# A minibinder against the active-site surface of thioredoxin

Target, thioredoxin from Obtectomera: MRIEQGYHPSSNTMAIHIKDAEDLKNRLTEAGEKLVVIDFMATWCGPCKMIGPKLEEMAGEMADSIVVLKVDVDECEDIATEYNINSMPTFVFVKSNKKLEEFAGANVDKLRQTILKHK

Starting design, a 67-residue minibinder: QEFPFEYHFPISFGRRLRRIVRELRHLRPSELRAEFLARVRQLEGITPEQLEAAVNKIDEVIRRRQQ

The two are predicted to dock like this:
Amino acid sequence: MRIEQGYHPSSNTMAIHIKDAEDLKNRLTEAGEKLVVIDFMATWCGPCKMIGPKLEEMAGEMADSIVVLKVDVDECEDIATEYNINSMPTFVFVKSNKKLEEFAGANVDKLRQTILKHK
Amino acid sequence: QEFPFEYHFPISFGRRLRRIVRELRHLRPSELRAEFLARVRQLEGITPEQLEAAVNKIDEVIRRRQQ
Repeated sequence: MRIEQGYHPSSNTMAIHIKDAEDLKNRLTEAGEKLVVIDFMATWCGPCKMIGPKLEEMAGEMADSIVVLKVDVDECEDIATEYNINSMPTFVFVKSNKKLEEFAGANVDKLRQTILKHK
Repeated sequence: QEFPFEYHFPISFGRRLRRIVRELRHLRPSELRAEFLARVRQLEGITPEQLEAAVNKIDEVIRRRQQ
């Protein structure tokens, strides 16, 4: 069992809460060849709260293939600025430190298909 | 581009909420909540979803200060 930031230990979620830009850089490197899904969110964002648990379910189902990183834009404004994030939720897909794709919105079907495409 | 419904929140809205909280940081929790929501209600074009998000934000802020 991994230690998760912003965690719900009893649920054993597969999402890692990013602390700062250095943490993001390290987590991207640690992911190796796995697909990284970066979920830019905020705790006050209703659509973010709706789709977040569904993404975490997918992460659990595909734990050997994907890593989910959550970036709270209120806590990590510098990261959101660096990635040019303008709305929430926004999902950025990275593999081996290379950005593959990005889209905004709480579209669960699109999220699932994009993950399957790149994992 | 397209969103099936009201699931896109501009990041600028979150920045505005944080700015208002920062400007009101000297107030007691009950005064802070009332004044924050009064300012949010005055924003042009505020939607019910945005008002709900603002309520969630200020309630979280107050809980953190009291813990």

## The site

Thioredoxin is a small redox protein whose active site carries the motif WCGPC. The binder covers the target's W44, C45, G46 and P47 from that motif, along with the loop from I85 to P89. Nearby on the target lie V73, the acidic D74, E75 and E77, and a loop from G105 to N107.

In the starting design, the binder's N-terminal loop crosses the target's P47, the start of helix 1 meets the loop around the target's N86, and helix 3 lies against the target's W44. Nothing here is measured in a laboratory: the structures are predicted, and every effect is judged by computation.

Each candidate carries one swap and is compared with the parent, the best design up to that point. Swaps always refer to binder positions.

## The N-terminal loop and helix 3

With E6G, predicted binding is unchanged. Neither the glutamate nor the glycine holds a steady contact with the target from this loop position, so removing the charge takes nothing evident from the interface. The starting design remains the parent.

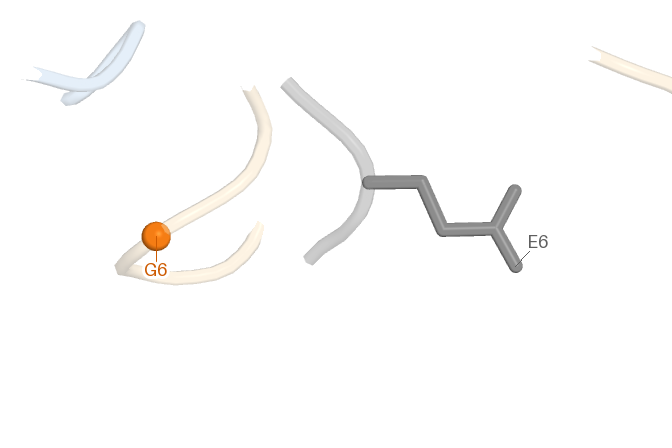
E6G, with the old side chain in gray and the new residue in orange; target residues, blue in these close-ups, are too distant to appear here. In every panel, a dashed line is a polar contact in that particular model; some don't hold up in repeat predictions, and the text doesn't count them.

R64Q, near the end of helix 3, performs about as well as the parent in silico. The arginine forms a salt bridge with the target's E75, whereas glutamine makes no lasting contact. The ion pair seems to add little, as is common where water competes for both charges. The swap is not kept.

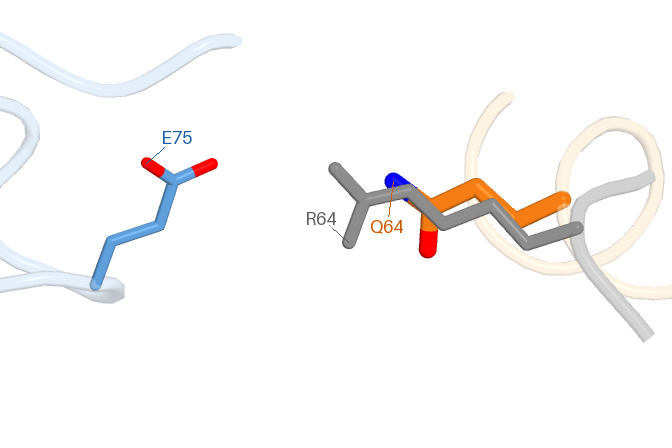
R64Q beside the target's E75.

F9I gives a far better predicted binder and becomes the parent. In the binder's loop, phenylalanine packs against the target's W44, C45 and P47, while its backbone hydrogen-bonds to that of the target's M88. Isoleucine retains the backbone bond and the contacts with W44 and P47.

Elsewhere, the binder's N56 gains a hydrogen bond to the backbone of the target's W44, while binder R18 stops packing on target D74 and binder R64 loses its bridge to target E75. A plausible reading is that a compact, branched side chain fits this hydrophobic spot better than a ring, letting helix 3 settle against the active site.

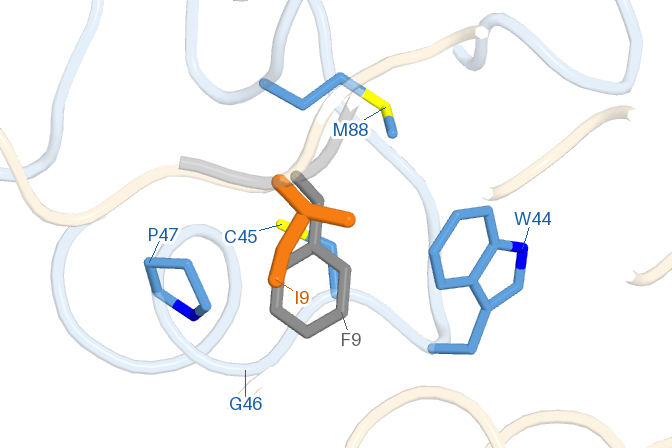
F9I among the target's W44, C45, G46, P47 and M88.

## Helix 1 and its surroundings

I11V, at the start of helix 1, leaves predicted binding where it was. Isoleucine touches the target's V73 and the stretch from I85 to M88, and shares a backbone hydrogen bond with the target's N86. Valine, shorter by one carbon, preserves all of this except the contact with V73, which therefore appears dispensable. The parent keeps isoleucine.

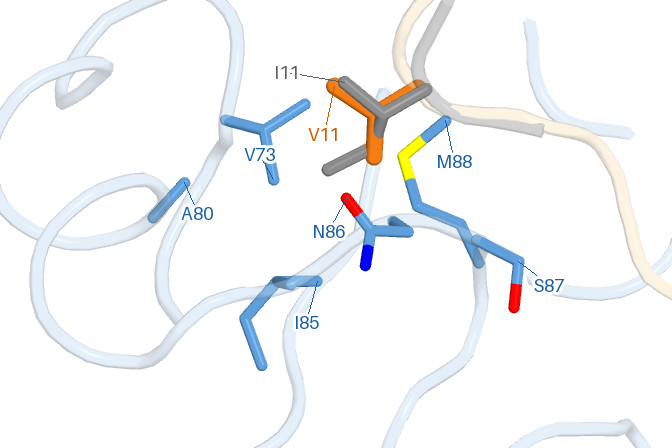
I11V with the target's V73, A80 and I85 to M88.

The candidate carrying K57F, in helix 3, is neither a better nor a poorer predicted binder, and is set aside. Both side chains rest on the target's W44. The hydrocarbon stem of lysine may already cover the tryptophan well enough that an aromatic ring adds nothing.

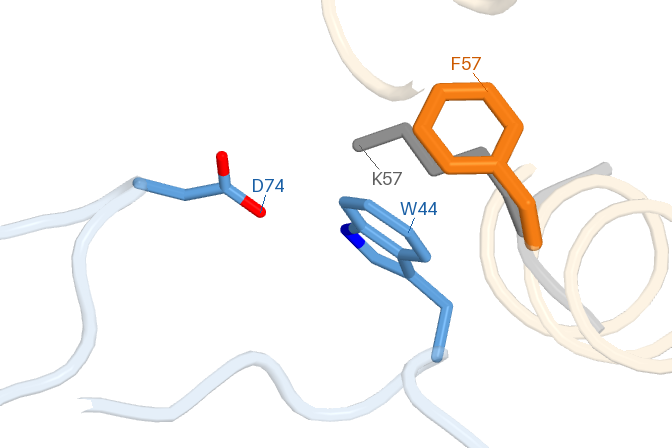
K57F near the target's W44 and D74.

F3Y makes no appreciable difference in silico. Near the binder's N-terminus, neither ring stays in contact with the target, and the added hydroxyl finds no steady partner there. The parent is unchanged.

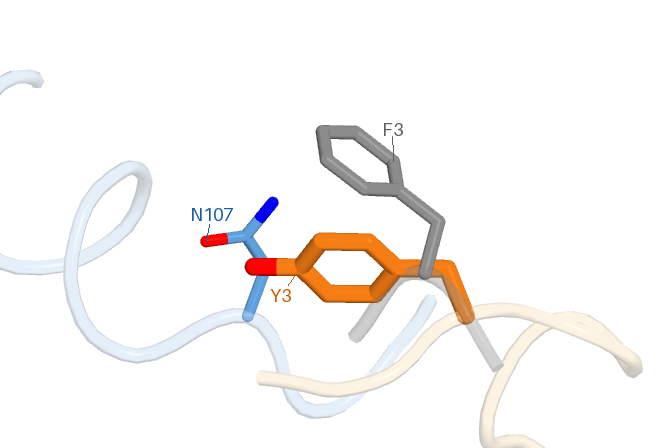
F3Y and the target's N107.

Predicted binding also holds level with I11T, which is not carried forward. Threonine gives up isoleucine's contact with the target's V73 but keeps the packing from I85 to M88 and the backbone bond to N86. Its hydroxyl also hydrogen-bonds to the target's backbone at I85 and N86. Threonine has nearly the shape of valine, and these bonds may offset the cost of placing a polar group in the interface.

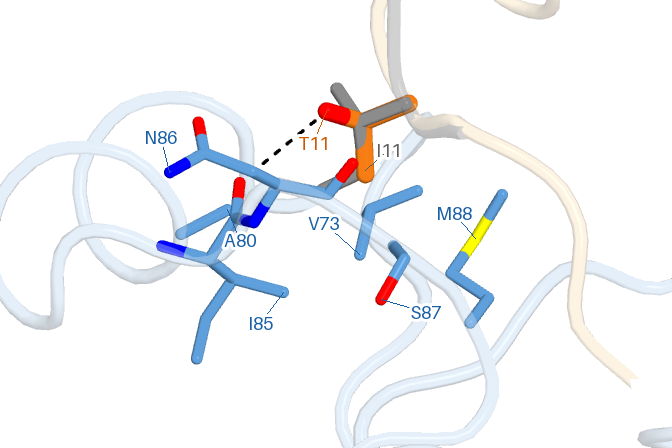
I11T with the target's V73, A80 and I85 to M88.

I11S is a far poorer predicted binder and is dropped. Where isoleucine sits against the target's V73 and I85 to M88, the serine design yields no reliable bound structure, so its contacts cannot be read. Isoleucine, valine and threonine all branch at the beta carbon, and serine is threonine without the methyl group. The inference is that this position needs a minimum of branched bulk, which a hydroxyl alone cannot replace.

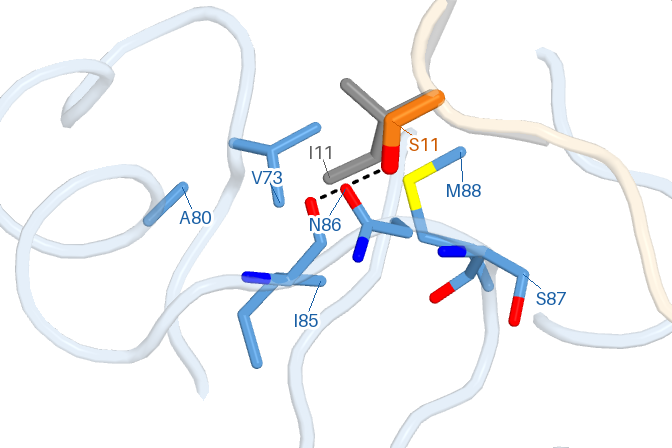
I11S with the target's V73, A80 and I85 to M88.

## Around the active-site motif

Y7A outperforms the parent in silico and takes its place, so the design now carries Y7A/F9I. The loop tyrosine packs on the target's P47 and A106, with a backbone hydrogen bond to A106. Alanine keeps that bond and the contact with P47, losing only the packing on A106. No new contact explains the gain. Possibly the large ring is awkward to accommodate, and a methyl group lets the loop lie more comfortably.

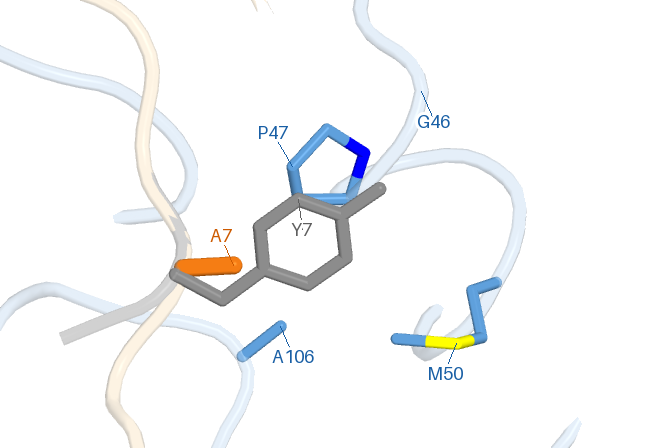
Y7A beside the target's G46, P47, M50 and A106.

With N56E, in helix 3, predicted binding is reduced. Asparagine packs on the target's W44 and hydrogen-bonds to its backbone. Glutamate still packs there and gains a salt bridge to the target's K49, but the hydrogen bond is gone. An amide can donate to a backbone carbonyl, which a charged carboxylate cannot, and the new ion pair apparently fails to compensate. Asparagine stays.

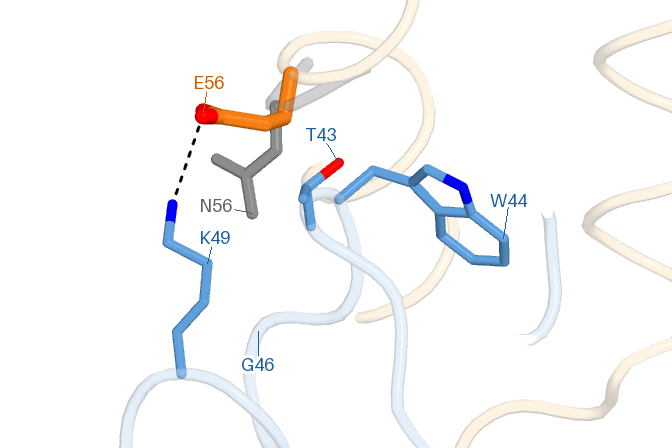
N56E with the target's T43, W44, G46 and K49.

N56G underperforms the parent by a wide margin in silico and is discarded. Glycine loses both the hydrogen bond and the packing on the target's W44, and a new contact between binder F5 and target N107 does not make up the deficit. Since glutamate keeps the packing and suffers less, both interactions probably matter, although glycine may also weaken the helix itself.

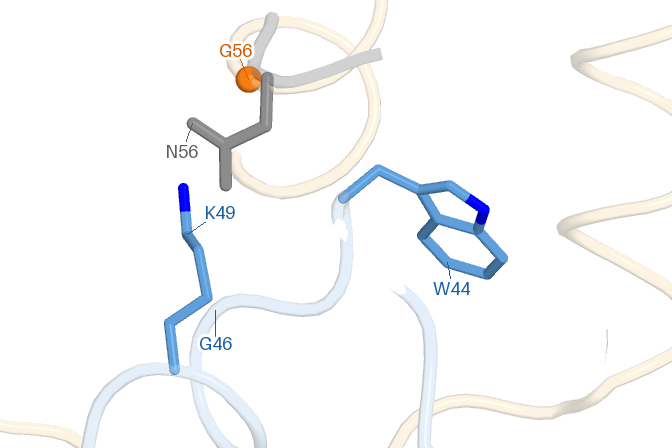
N56G with the target's W44, G46 and K49.

For I9Y, predicted binding is sharply reduced, and the parent stands. In this parent, isoleucine nestles against the target's W44, C45, P47 and M88 and keeps its backbone bond to M88. With tyrosine, no dependable placement of the binder emerges. Phenylalanine already fares much worse than isoleucine here, so the likely trouble is a bulky ring, now with a hydroxyl to accommodate as well.

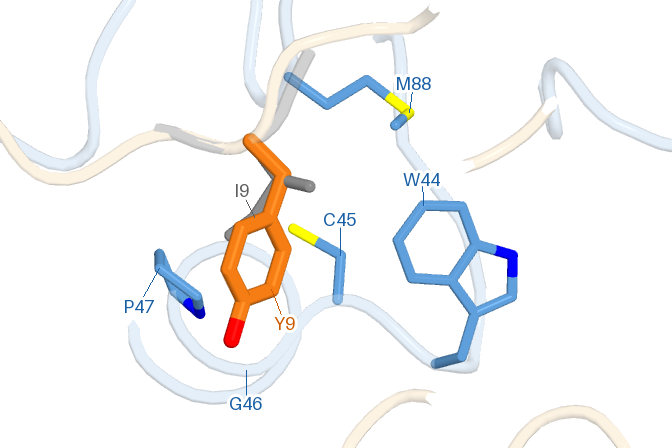
I9Y among the target's W44, C45, G46, P47 and M88.

A53S, in helix 3, greatly improves predicted binding, and Y7A/F9I/A53S becomes the parent. Alanine simply packs on the target's W44. Serine does the same and adds a hydrogen bond to the backbone of the target's G46. In addition, binder L17 now touches W44, and binder E60 gains a hydrogen bond to the W44 backbone. The hydroxyl seems small enough to fit while satisfying an exposed backbone group, which may seat the binder more closely around the tryptophan.

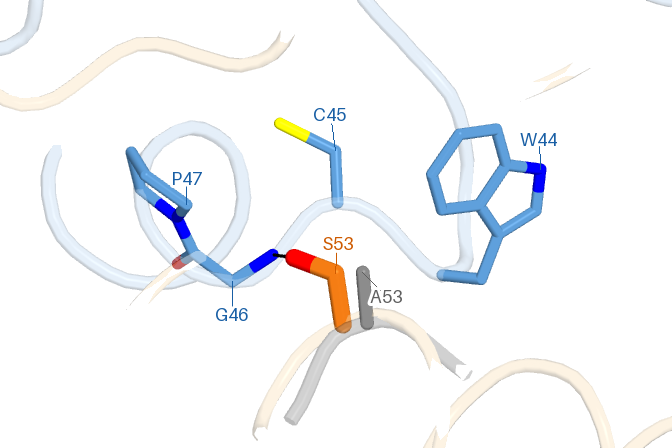
A53S against the target's W44, C45, G46 and P47.

The I9G candidate is a much poorer predicted binder and is not retained. It removes the side chain that packs on the target's W44, C45, P47 and M88, and the complex can no longer be modelled with confidence. Glycine presumably leaves a cavity and loosens the loop that pairs with the M88 backbone. Taken with the aromatic variants, this suggests a hydrophobic spot that must be filled but is easily overfilled.

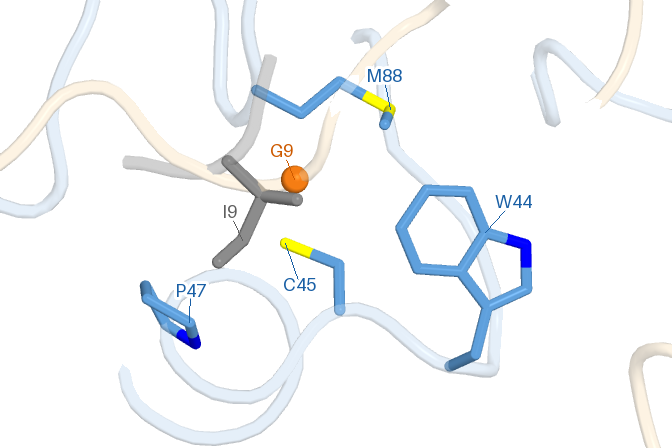
I9G with the target's W44, C45, P47 and M88.

## Along the loop and the two helices

H8T matches the parent in silico and does not replace it. Histidine at this loop position leans on the target's S87, while threonine touches the target's A104 instead. One modest contact appears to serve as well as the other.

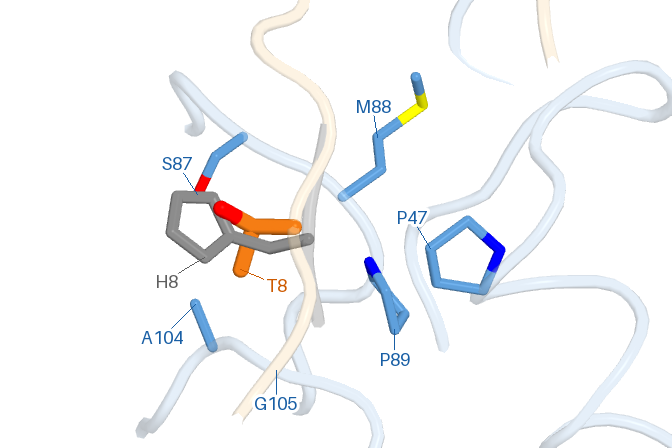
H8T near the target's P47, S87, M88, P89, A104 and G105.

F3Y, applied to the present parent, leaves predicted binding unchanged. As before, neither aromatic residue engages the target steadily, so the swaps accumulated since have given this part of the loop no apparent role. Phenylalanine stays.

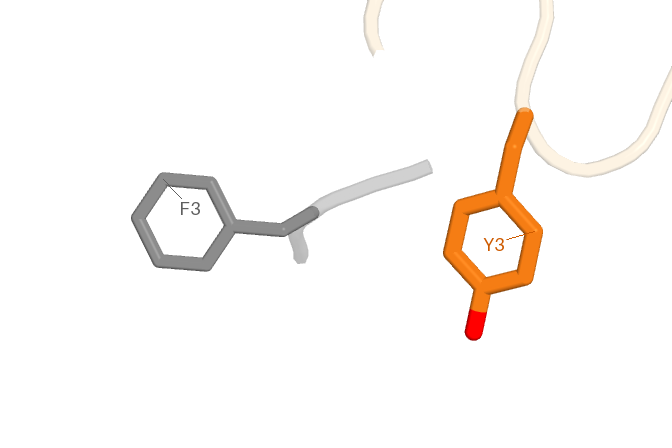
F3Y, with no target residue near enough to be drawn.

R64V has no clear effect on predicted binding and is not adopted. In this parent the arginine only grazes the target's T43, and valine makes no persistent contact. As with glutamine, the end of helix 3 seems to contribute little to recognition.

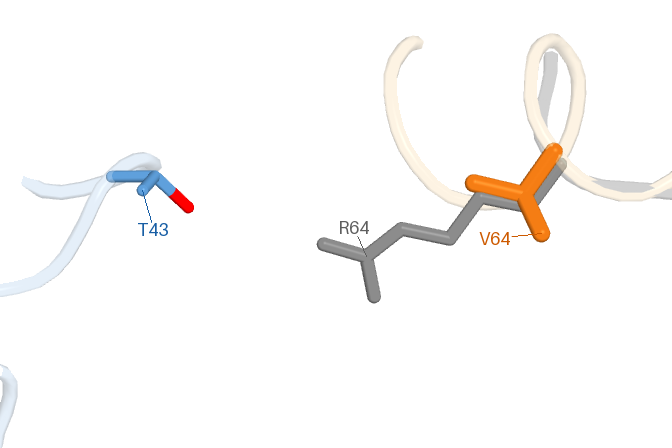
R64V beside the target's T43.

I11V, made on the same parent, performs on a par with it in silico. Valine lets go of the target's V73, picks up S87, and retains the packing on I85, N86 and M88 together with the backbone bond to N86. A smaller branched side chain again appears sufficient, and the parent stays as it is.

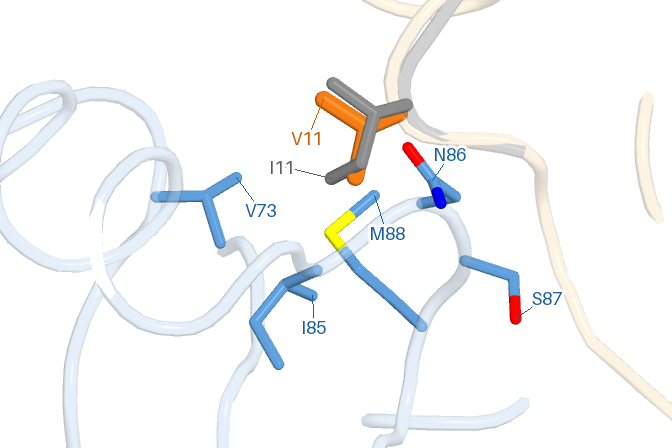
I11V with the target's V73 and I85 to M88.

## The whole interface

The best design overall is Y7A/F9I/A53S, a far better predicted binder than the starting design, with a confidently modelled interface.

Its sequence: QEFPFEAHIPISFGRRLRRIVRELRHLRPSELRAEFLARVRQLEGITPEQLESAVNKIDEVIRRRQQ

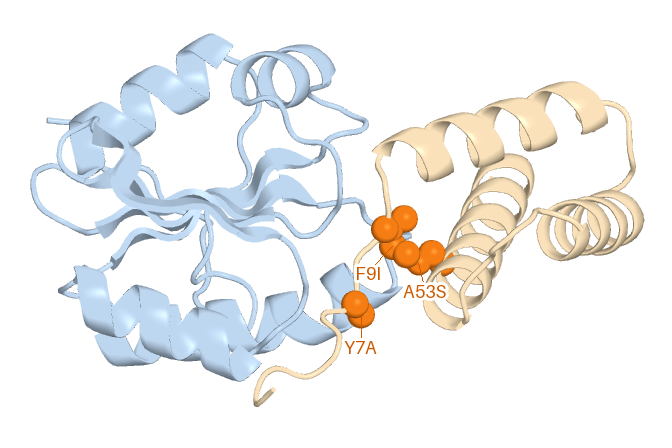
The whole complex, with the target in pale blue, the binder in pale orange and the side chains that differ from the start as orange spheres.

The predictions favor a binder that recognizes this target's backbone as well as its hydrophobic surface. Binder residues 7, 9 and 11 form backbone hydrogen bonds with the target's A106, M88 and N86, respectively. Position 7 does better with alanine than with tyrosine. Position 9 is best served by isoleucine among the residues tried, filling the space by the target's W44 and P47. Position 11 needs a beta-branched side chain, whether isoleucine, valine or threonine.

On helix 3, the predictions favor small polar side chains that both pack on the target's W44 and bond to the active-site backbone: serine at 53 for G46, and asparagine at 56 for W44. Binder L17, K57 and E60 complete the cover over the tryptophan. Binder R18 pairs with the target's D74 and E77, and binder E6 now reaches the target's N107, but the value of these contacts is untested. Binder positions 3, 8, 57 and 64 tolerate the swaps tried.

The choices to avoid, on these predictions, are an aromatic ring or glycine at binder position 9, serine at 11, and glycine or glutamate at 56, even though the glutamate offers a salt bridge.